Substitutions in a nanobody designed against a glyoxalase family protein

The target was a glyoxalase family protein from an unclassified Carnobacterium.

Target sequence: MKNTINIGLYVENVEENASFWKQYLKAKEIERIELGNFVAITLEVSPYCHFQLLDIDFIREQSPEVADNKPSILIHTPIFAEIHDQLEKDHYYTGEYVYQGDFRTFNFKDNAGDYYAVREMN

Starting nanobody, numbered sequentially rather than by an antibody scheme: QVQLVESGGGLVQAGGSLRLSCAASGFVSSIDIMAWFRRAPGKEREFVAAILTKTGRSFYTDSVKGRFTISRDHAKNTVSLQMNSLRPEDTAVYYCATVIMGYVRQYWGQGTRVTVSA

Folding the sequences together gives this model.
């Protein structure tokens, strides 16, 4: 049995946030819903972990009790330095490296202004 | 999973009315949006109307505003599409769809055919 984890990310512009993750985390779009101007997108970020991008205004209307929830996410990846350098080049907030023995971490903000952390995979 | 059964399609003259119905069964408590789409001959499937299950807010594609009304019977998990002032351009197979947003899942019915004769 292999569990799948789907993480809801609530953003104002689903298409633009999806493009961010596709570009910098190499996420793959695996599902999409379009209802007029409304869009929801599922991105595969690893074989058993997905980001489900949902319109925050829809969440405020349908599930207001969770609309302000922001998951705390640490991304463990072999493309650590590539992510850092590309984000910095494109002028996203990119924190300084924090060194912890055999590995490094940094944080960044995505295009929606939400914080994420990255850990080097040795 | 959600099963969807459409009904109410048929042949009608321009200017007439039809009411489509869609019954949802299975895992219905998580449905966030109930919607109608249509596919006209030679065209791609297009959005027609949707209704949010918690607030009842509805929205429509421009070509049907003022003529079509989407409604929901929460107790029966049924969505309806009242189609008035029908035009030949409304001829299509109409599909019911439901959306569970937490899973970004969309479920489809088999469709019901609407033919509007001049």
């Amino acid at each position: 049995m292999k569990n799948t984890i789907n993480i809801g990310l609530y953003v104002e512009n689903v298409e633009e946030n999806a493009s961010f993750w596709k570009q910098y985390l190499k996420a793959k779009e695996i599902e999409r819903i379009e209802l007029g101007n409304f869009v929801a997108i599922t991105l595969e970020v690893s074989p058993y972990c997905h980001f489900q991008l949902l319109d925050i205004d829809f969440i405020r209307e349908q599930s207001p009790e969770v609309a302000d929830n922001k998951p705390s996410i640490l991304i463990h990846t072999p493309i650590f330095a590539e992510i850092h350098d590309q984000l910095e080049k494109d002028h996203y907030y990119t924190g300084e490296y924090v060194y912890q023995g055999d590995f490094r971490t940094f944080n960044f903000k995505d295009n929606a202004g939400d914080y994420y952390a990255v850990r080097e995979m040795n | 999973q959600v099963q969807l059964v459409e009904s109410g399609g048929g042949l009608v003259q321009a200017g007439g009315s039809l009411r489509l119905s869609c019954a949802a069964s299975g895992f219905v408590s998580s449905i966030d949006i109930m919607a109608w789409f249509r596919r006209a001959p030679g065209k791609e499937r297009e959005f027609v109307a949707a209704i949010l299950t918690k607030t009842g807010r509805s929205f429509y594609t421009d070509s049907v505003k003022g003529r079509f009304t989407i409604s929901r019977d929460h107790a029966k998990n049924t969505v309806s599409l009242q189609m008035n002032s029908l035009r030949p351009e409304d001829t299509a197979v109409y599909y019911c769809a439901t959306v569970i947003m937490g899973y970004v899942r969309q479920y489809w019915g088999q469709g019901t055919r609407v033919t509007v004769s001049a």

All structures and binding outcomes described here were computed, and none was measured in a laboratory.

Trial 1. The T53V and Q106M form of the binder was predicted to grip the target about as tightly as the starting design, which remained the parent sequence. In CDR2, valine lacked the hydroxyl with which T53 had hydrogen-bonded to target Q62. In CDR3, M106 lay against target I33 as glutamine had. The T53 hydrogen bond therefore seemed dispensable, unless the methionine offset its loss.

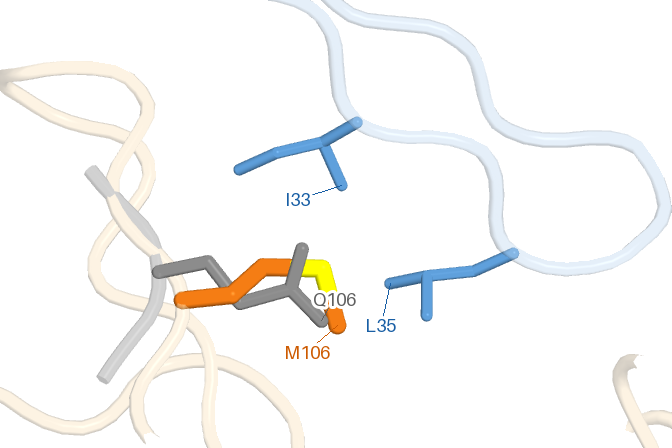
Q106M near target I33 and L35, with the old side chain in gray, the new one in orange and target residues in blue. Each close-up shows one of several predicted models, with close polar atoms joined by dashes; only those that persist from model to model count as bonds in the text.

Trial 2. With K54R, R105K and Q106L, predicted binding improved over the parent sequence. In CDR2, R54 kept the lysine's hydrogen bonds to target Q62, reached target P64 and formed a salt bridge with target E65. In CDR3, K105 stayed peripheral, L106 offered target I33 a fully nonpolar partner, and G102 gained a backbone hydrogen bond to target Q52. The new charge pair plausibly helped, although no substitution was isolated. All three were carried forward.

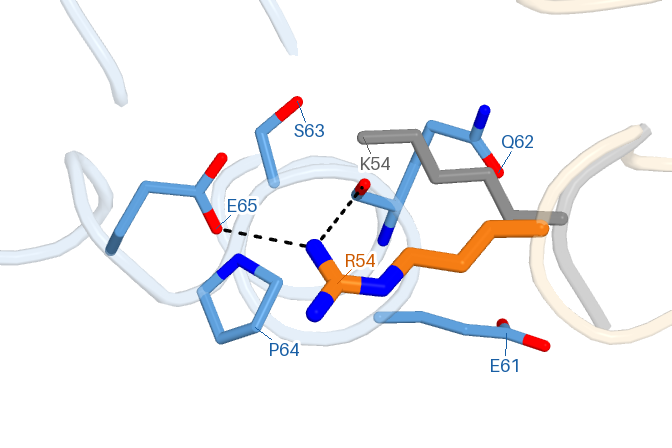
K54R beside the target stretch from E61 to E65.

Trial 3. The predicted change in binding for L52K, R54Q and R57Y was a large decrease. The variant could not be placed reliably on the target, so its contacts were unknown. In the parent's CDR2, L52 had rested on target F58 and E61, while R54 and R57 paired with target E65 and E61, respectively. Putting a charge beside an aromatic ring while removing both arginines probably suited this acidic patch poorly.

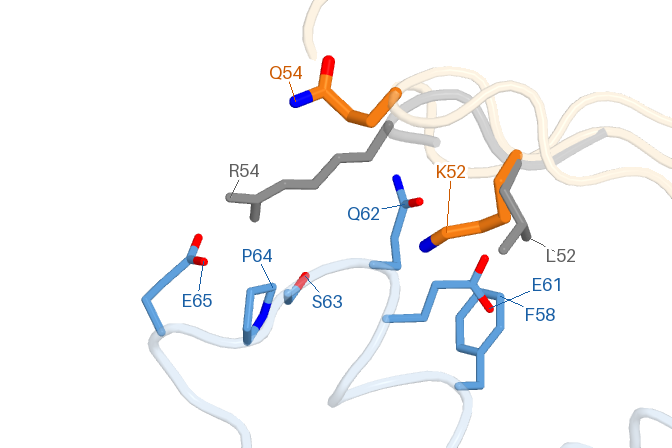
R54Q and L52K laid onto the parent's pose, near target F58, E61, Q62 and E65.

Trial 4. For binding to the target, M101F with G102N in CDR3 was predicted to be beneficial. M101 had touched target L54, F58 and I59, and F101 kept these while adding target F38 and Q62. N102 only grazed target Q52, giving up the glycine's backbone hydrogen bond. A broad, rigid ring may have filled this hydrophobic patch better than flexible methionine, though the substitutions were tested only together. Both entered the parent sequence.

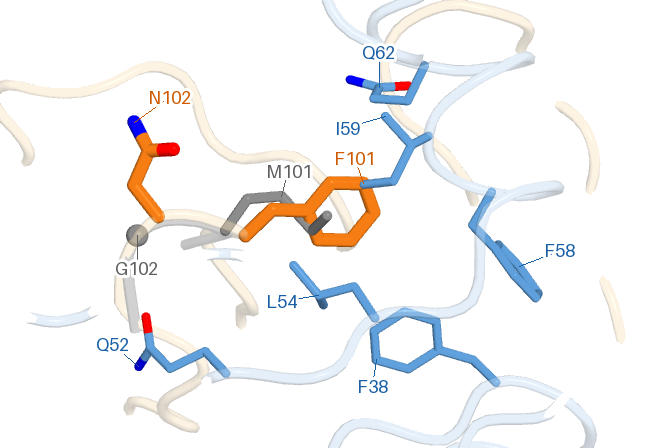
M101F and G102N with target F38, Q52, L54, F58, I59 and Q62.

Trial 5. The binder carrying T55N, V99F and K105W was expected to hold the target less tightly than its parent. In CDR2, N55 preserved the threonine's hydrogen bond to target E61. In CDR3, V99 had touched target F38, whereas F99 also spread over target I33, L35, A40 and L54. W105 found no lasting partner, and binder F59 lost target L35. The wider contact did not explain the decline, though the larger ring at 99 may have crowded its neighbors.

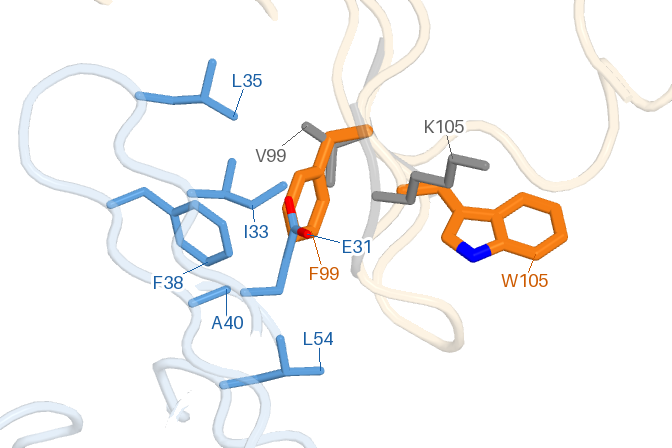
V99F and K105W with target E31, I33, L35, F38, A40 and L54.

Trial 6. With T53Q, F59R and V104L, computed binding deteriorated sharply against the parent sequence. No dependable arrangement of the complex emerged. Previously, F59 in CDR2 had covered target L35, G36 and F58, V104 in CDR3 had met target A40, Q52 and L54, and T53 had bonded to target Q62. A charge on nonpolar surface or extra bulk at 53 or 104 could each have been responsible.

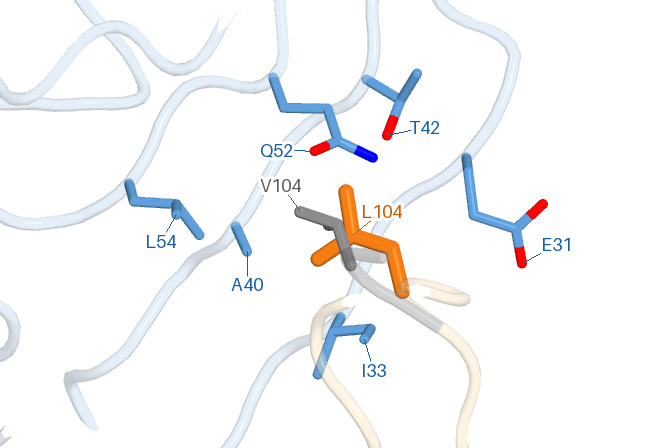
V104L among target E31, I33, A40, T42, Q52 and L54.

Trial 7. For S29D, S30L and N102Q, the modelled change in binding was an increase. CDR1 positions 29 and 30 had no persistent target contact before or after, and CDR3 position 102 still only brushed target Q52. Elsewhere, binder D32 gained a backbone hydrogen bond to target Q62 and binder L52 settled against the same residue, while binder I33 and F59 lost target L35. The substituted residues' own contacts did not explain the gain, which may have been indirect. All three were kept.

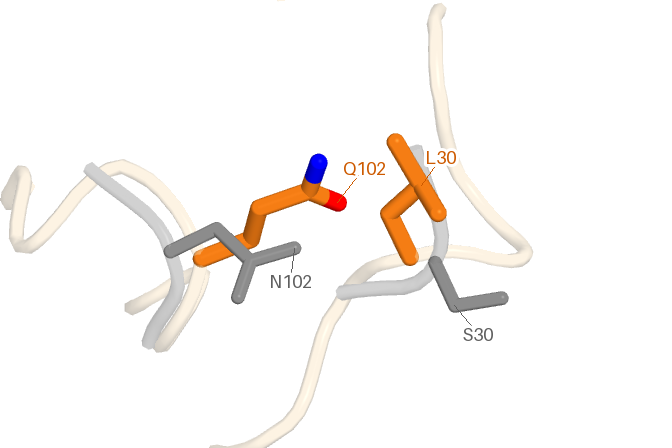
N102Q and S30L, with no target residue near enough to be drawn.

Trial 8. The combination of L52W, R54F and L106M was predicted to be strongly detrimental to binding. W52 kept target Q62 but lost the leucine's contacts with target F58 and E61. F54 made no stable contact, forfeiting the arginine's hydrogen bonds and salt bridge, and M106 retained target I33 but not L35. Binder D32 also lost its bonds to target Q62. Two bulky rings may have kept CDR2 from seating along the target helix.

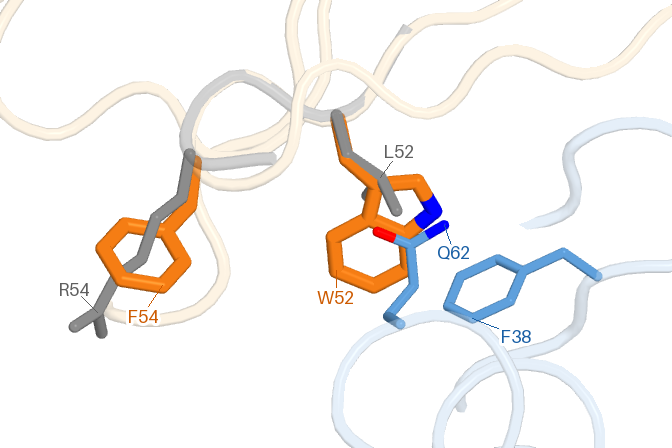
L52W and R54F near target F38 and Q62, with the parent binder laid onto the variant's pose.

Trial 9. The L52P and R54K form was predicted to grip the target far less tightly than its parent. P52 still met target F58 and Q62 but no longer E61, and K54 merely leaned on target Q62, without hydrogen bonds or a salt bridge. Binder D32 and T53 lost their bonds to target Q62 too. Proline restricts the backbone and has no amide hydrogen, so it may have distorted the loop supporting this network.

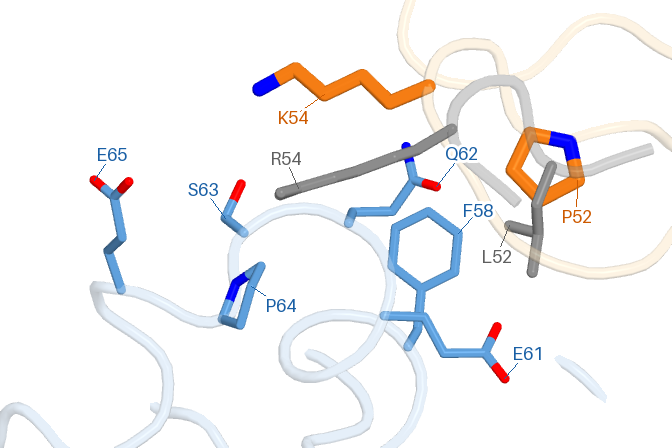
R54K and L52P with target F58 and E61 through E65.

Trial 10. With L52H and L106D, predicted binding fell far below that of the parent sequence. The variant's placement was too uncertain to assign contacts. Both leucines had supplied nonpolar surface, L52 against the target helix at F58, E61 and Q62, and L106 against target I33 and L35. Polar replacements probably fitted poorly, since burying a group such as aspartate's carboxylate without a partner is costly.

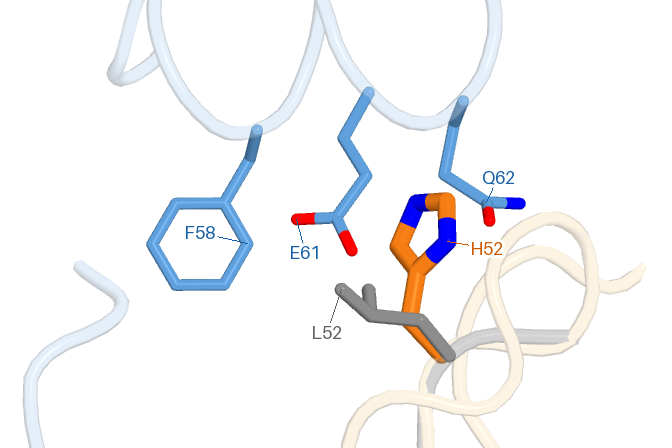
L52H laid onto the parent's pose, beside target F58, E61 and Q62.

Trial 11. The computed effect of I33Y, R54Q and Y103T on binding was a large decrease. In CDR1, Y33 kept target F38 and F58 and added hydrogen bonds to the backbone of target L35 and N37. In CDR3, T103 gained a backbone hydrogen bond to target Q52. Binder Q54, however, lost target P64, the salt bridge to E65 and the bond to the Q62 backbone. The new hydrogen bonds apparently could not offset these losses, or came with costs of their own.

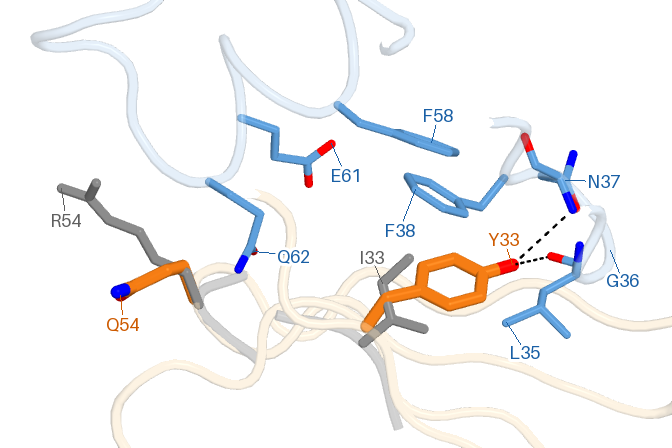
I33Y and R54Q with target L35 through F38, F58, E61 and Q62.

Trial 12. For binding to the target, L52F with R54K was predicted to be roughly neutral, and the parent sequence was retained. F52 met target F58, E61 and Q62, as leucine had. K54 lost target P64 but kept the salt bridge to target E65. Trial 9 had the same lysine on the same parent, so the comparison pointed to proline as the main problem there. Lysine seemed adequate when it could reach the glutamate.

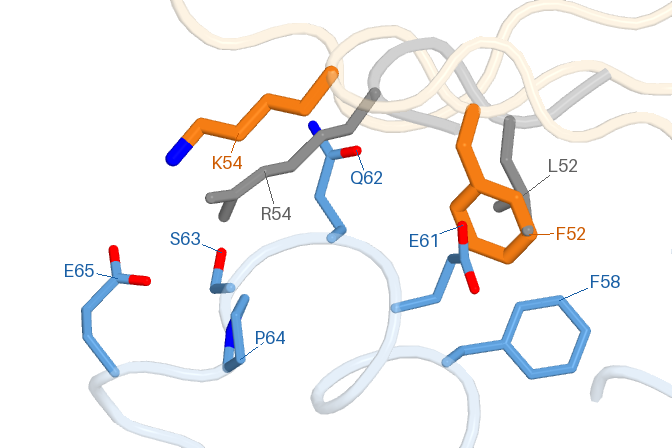
R54K and L52F with target F58 and E61 through E65.

Trial 13. The S58A, F101L and L106Q form was modelled as gripping the target less tightly than its parent. Position 58 in CDR2 had no lasting target contact in either form. L101 kept target F38 and L54 but lost F58, I59 and Q62, while Q106 kept target I33 but lost L35. Reduced hydrophobic coverage by CDR3 was the likely cause, consistent with trials 2 and 4.

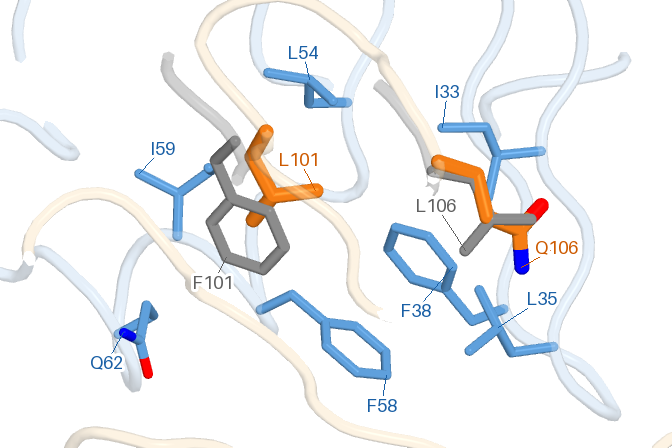
F101L and L106Q with target I33, L35, F38, L54, F58, I59 and Q62.

Trial 14. With R54H and K105I, expected binding deteriorated relative to the parent sequence. H54 preserved the hydrogen bonds to target Q62 but reached neither P64 nor E65, and position 105 only skimmed target I33 before and after. Histidine is shorter than arginine and mostly uncharged at neutral pH, so the result again suggested that reach and charge mattered at 54, although K105I could have contributed.

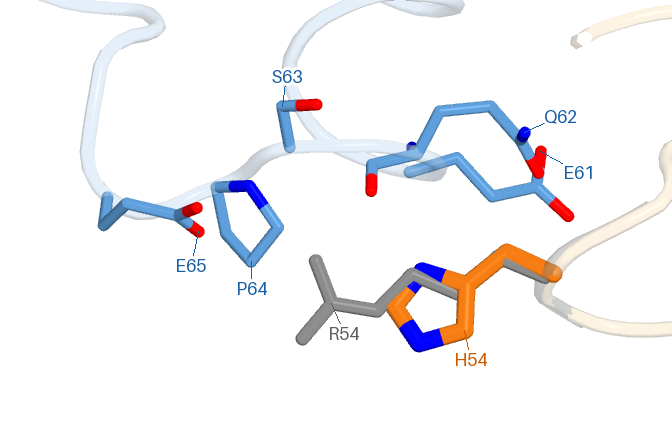
R54H alongside target E61 through E65.

Trial 15. For D32L, T53Q and V99F, the predicted change in binding was a steep decrease. L32 in CDR1 traded the aspartate's hydrogen bonds to target Q62 for contact with target F58, and Q53 scarcely reached its former partner, target Q62. F99 gained target I33 and L54 but lost L35, while binder F101 lost target F38. Disrupted polar contacts and competition between the two binder rings were both plausible causes.

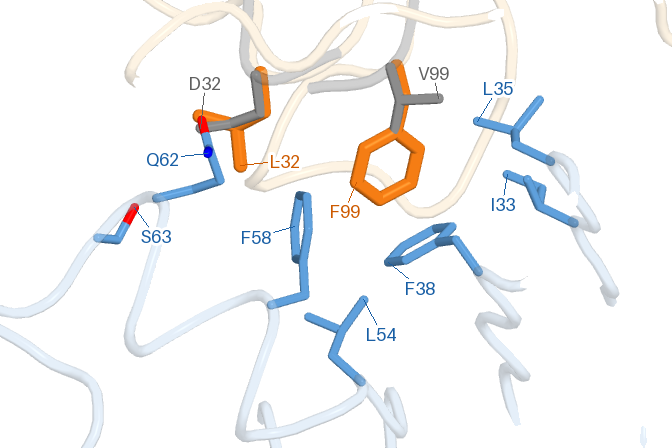
V99F and D32L with target I33, L35, F38, L54, F58, Q62 and S63.

Trial 16. The pair D32S and F59Q was computed to be detrimental to binding. S32 touched target Q62 without the aspartate's hydrogen bonds. Q59 left target F58 for G36 and a hydrogen bond to the N37 backbone, and binder F101 and V104 lost target F38 and L54, respectively. The new bond seemed a poor exchange for the lost packing and bonds to target Q62.

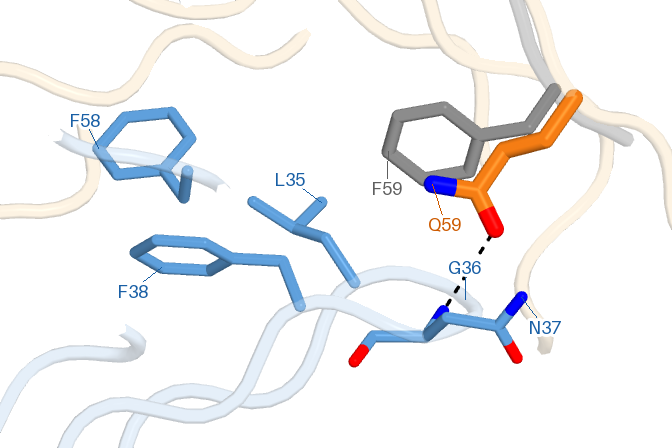
F59Q near target L35 through F38 and F58.

Trial 17. The binder with L52Q, R57H and F59S was predicted to hold the target much less tightly than its parent. Binder Q52 and H57 each hydrogen-bonded to target E61, replacing the leucine's packing and the arginine's salt bridge, while S59 had no stable contact. Target F58 thus lost its nonpolar partners in CDR2, and binder T55 lost its bond to target E61. Neutral polar groups apparently could not replace that mixture of packing and charge.

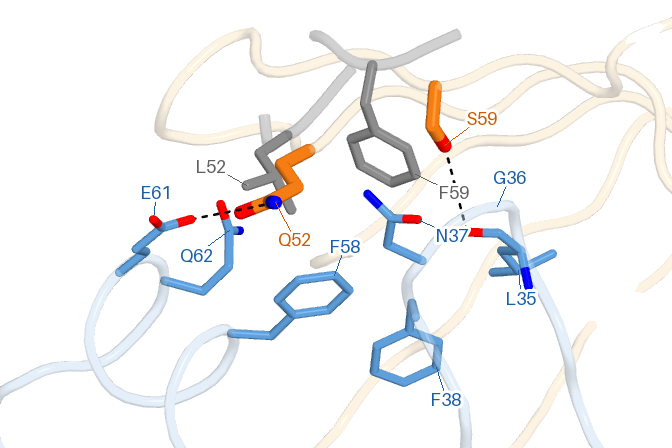
L52Q and F59S with target L35 through F38, F58, E61 and Q62.

The best design overall came from trial 7 and carried S29D, S30L, K54R, M101F, G102Q, R105K and Q106L relative to the start. It was predicted to bind far better than the starting nanobody, with moderate confidence in the modelled interface.

Final sequence: QVQLVESGGGLVQAGGSLRLSCAASGFVDLIDIMAWFRRAPGKEREFVAAILTRTGRSFYTDSVKGRFTISRDHAKNTVSLQMNSLRPEDTAVYYCATVIFQYVKLYWGQGTRVTVSA

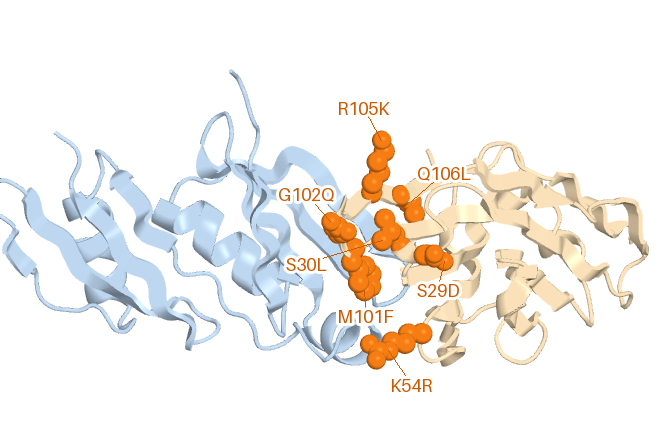
The whole final complex, with the target in pale blue, the binder in pale orange and side chains that differ from the start as orange spheres.

The predictions favored a binder that matched two kinds of target surface. For the polar patch at target E61, Q62 and E65, they favored a long, positive side chain at binder position 54, either arginine or, alongside F52, lysine. In the best design, binder R57 and T55 engaged target E61, and binder D32 and T53 hydrogen-bonded to target Q62. For the hydrophobic surface of target I33, L35, F38, L54, F58 and I59, they favored phenylalanine at binder positions 59 and 101, leucine or phenylalanine at 52, leucine at 106 and compact valines at 99 and 104. Binder I33 and the framework residues F37 and F47 completed that packing.

The predictions disfavored variants that removed the positive charge at binder 54 or 57, replaced D32, enlarged V99 to phenylalanine, made position 59 or 106 polar, or put proline, tryptophan or a polar residue at 52. Because substitutions came in groups, these preferences remained inferences, but added hydrogen bonds repeatedly failed to rescue predicted binding once salt bridges or hydrophobic packing had been lost.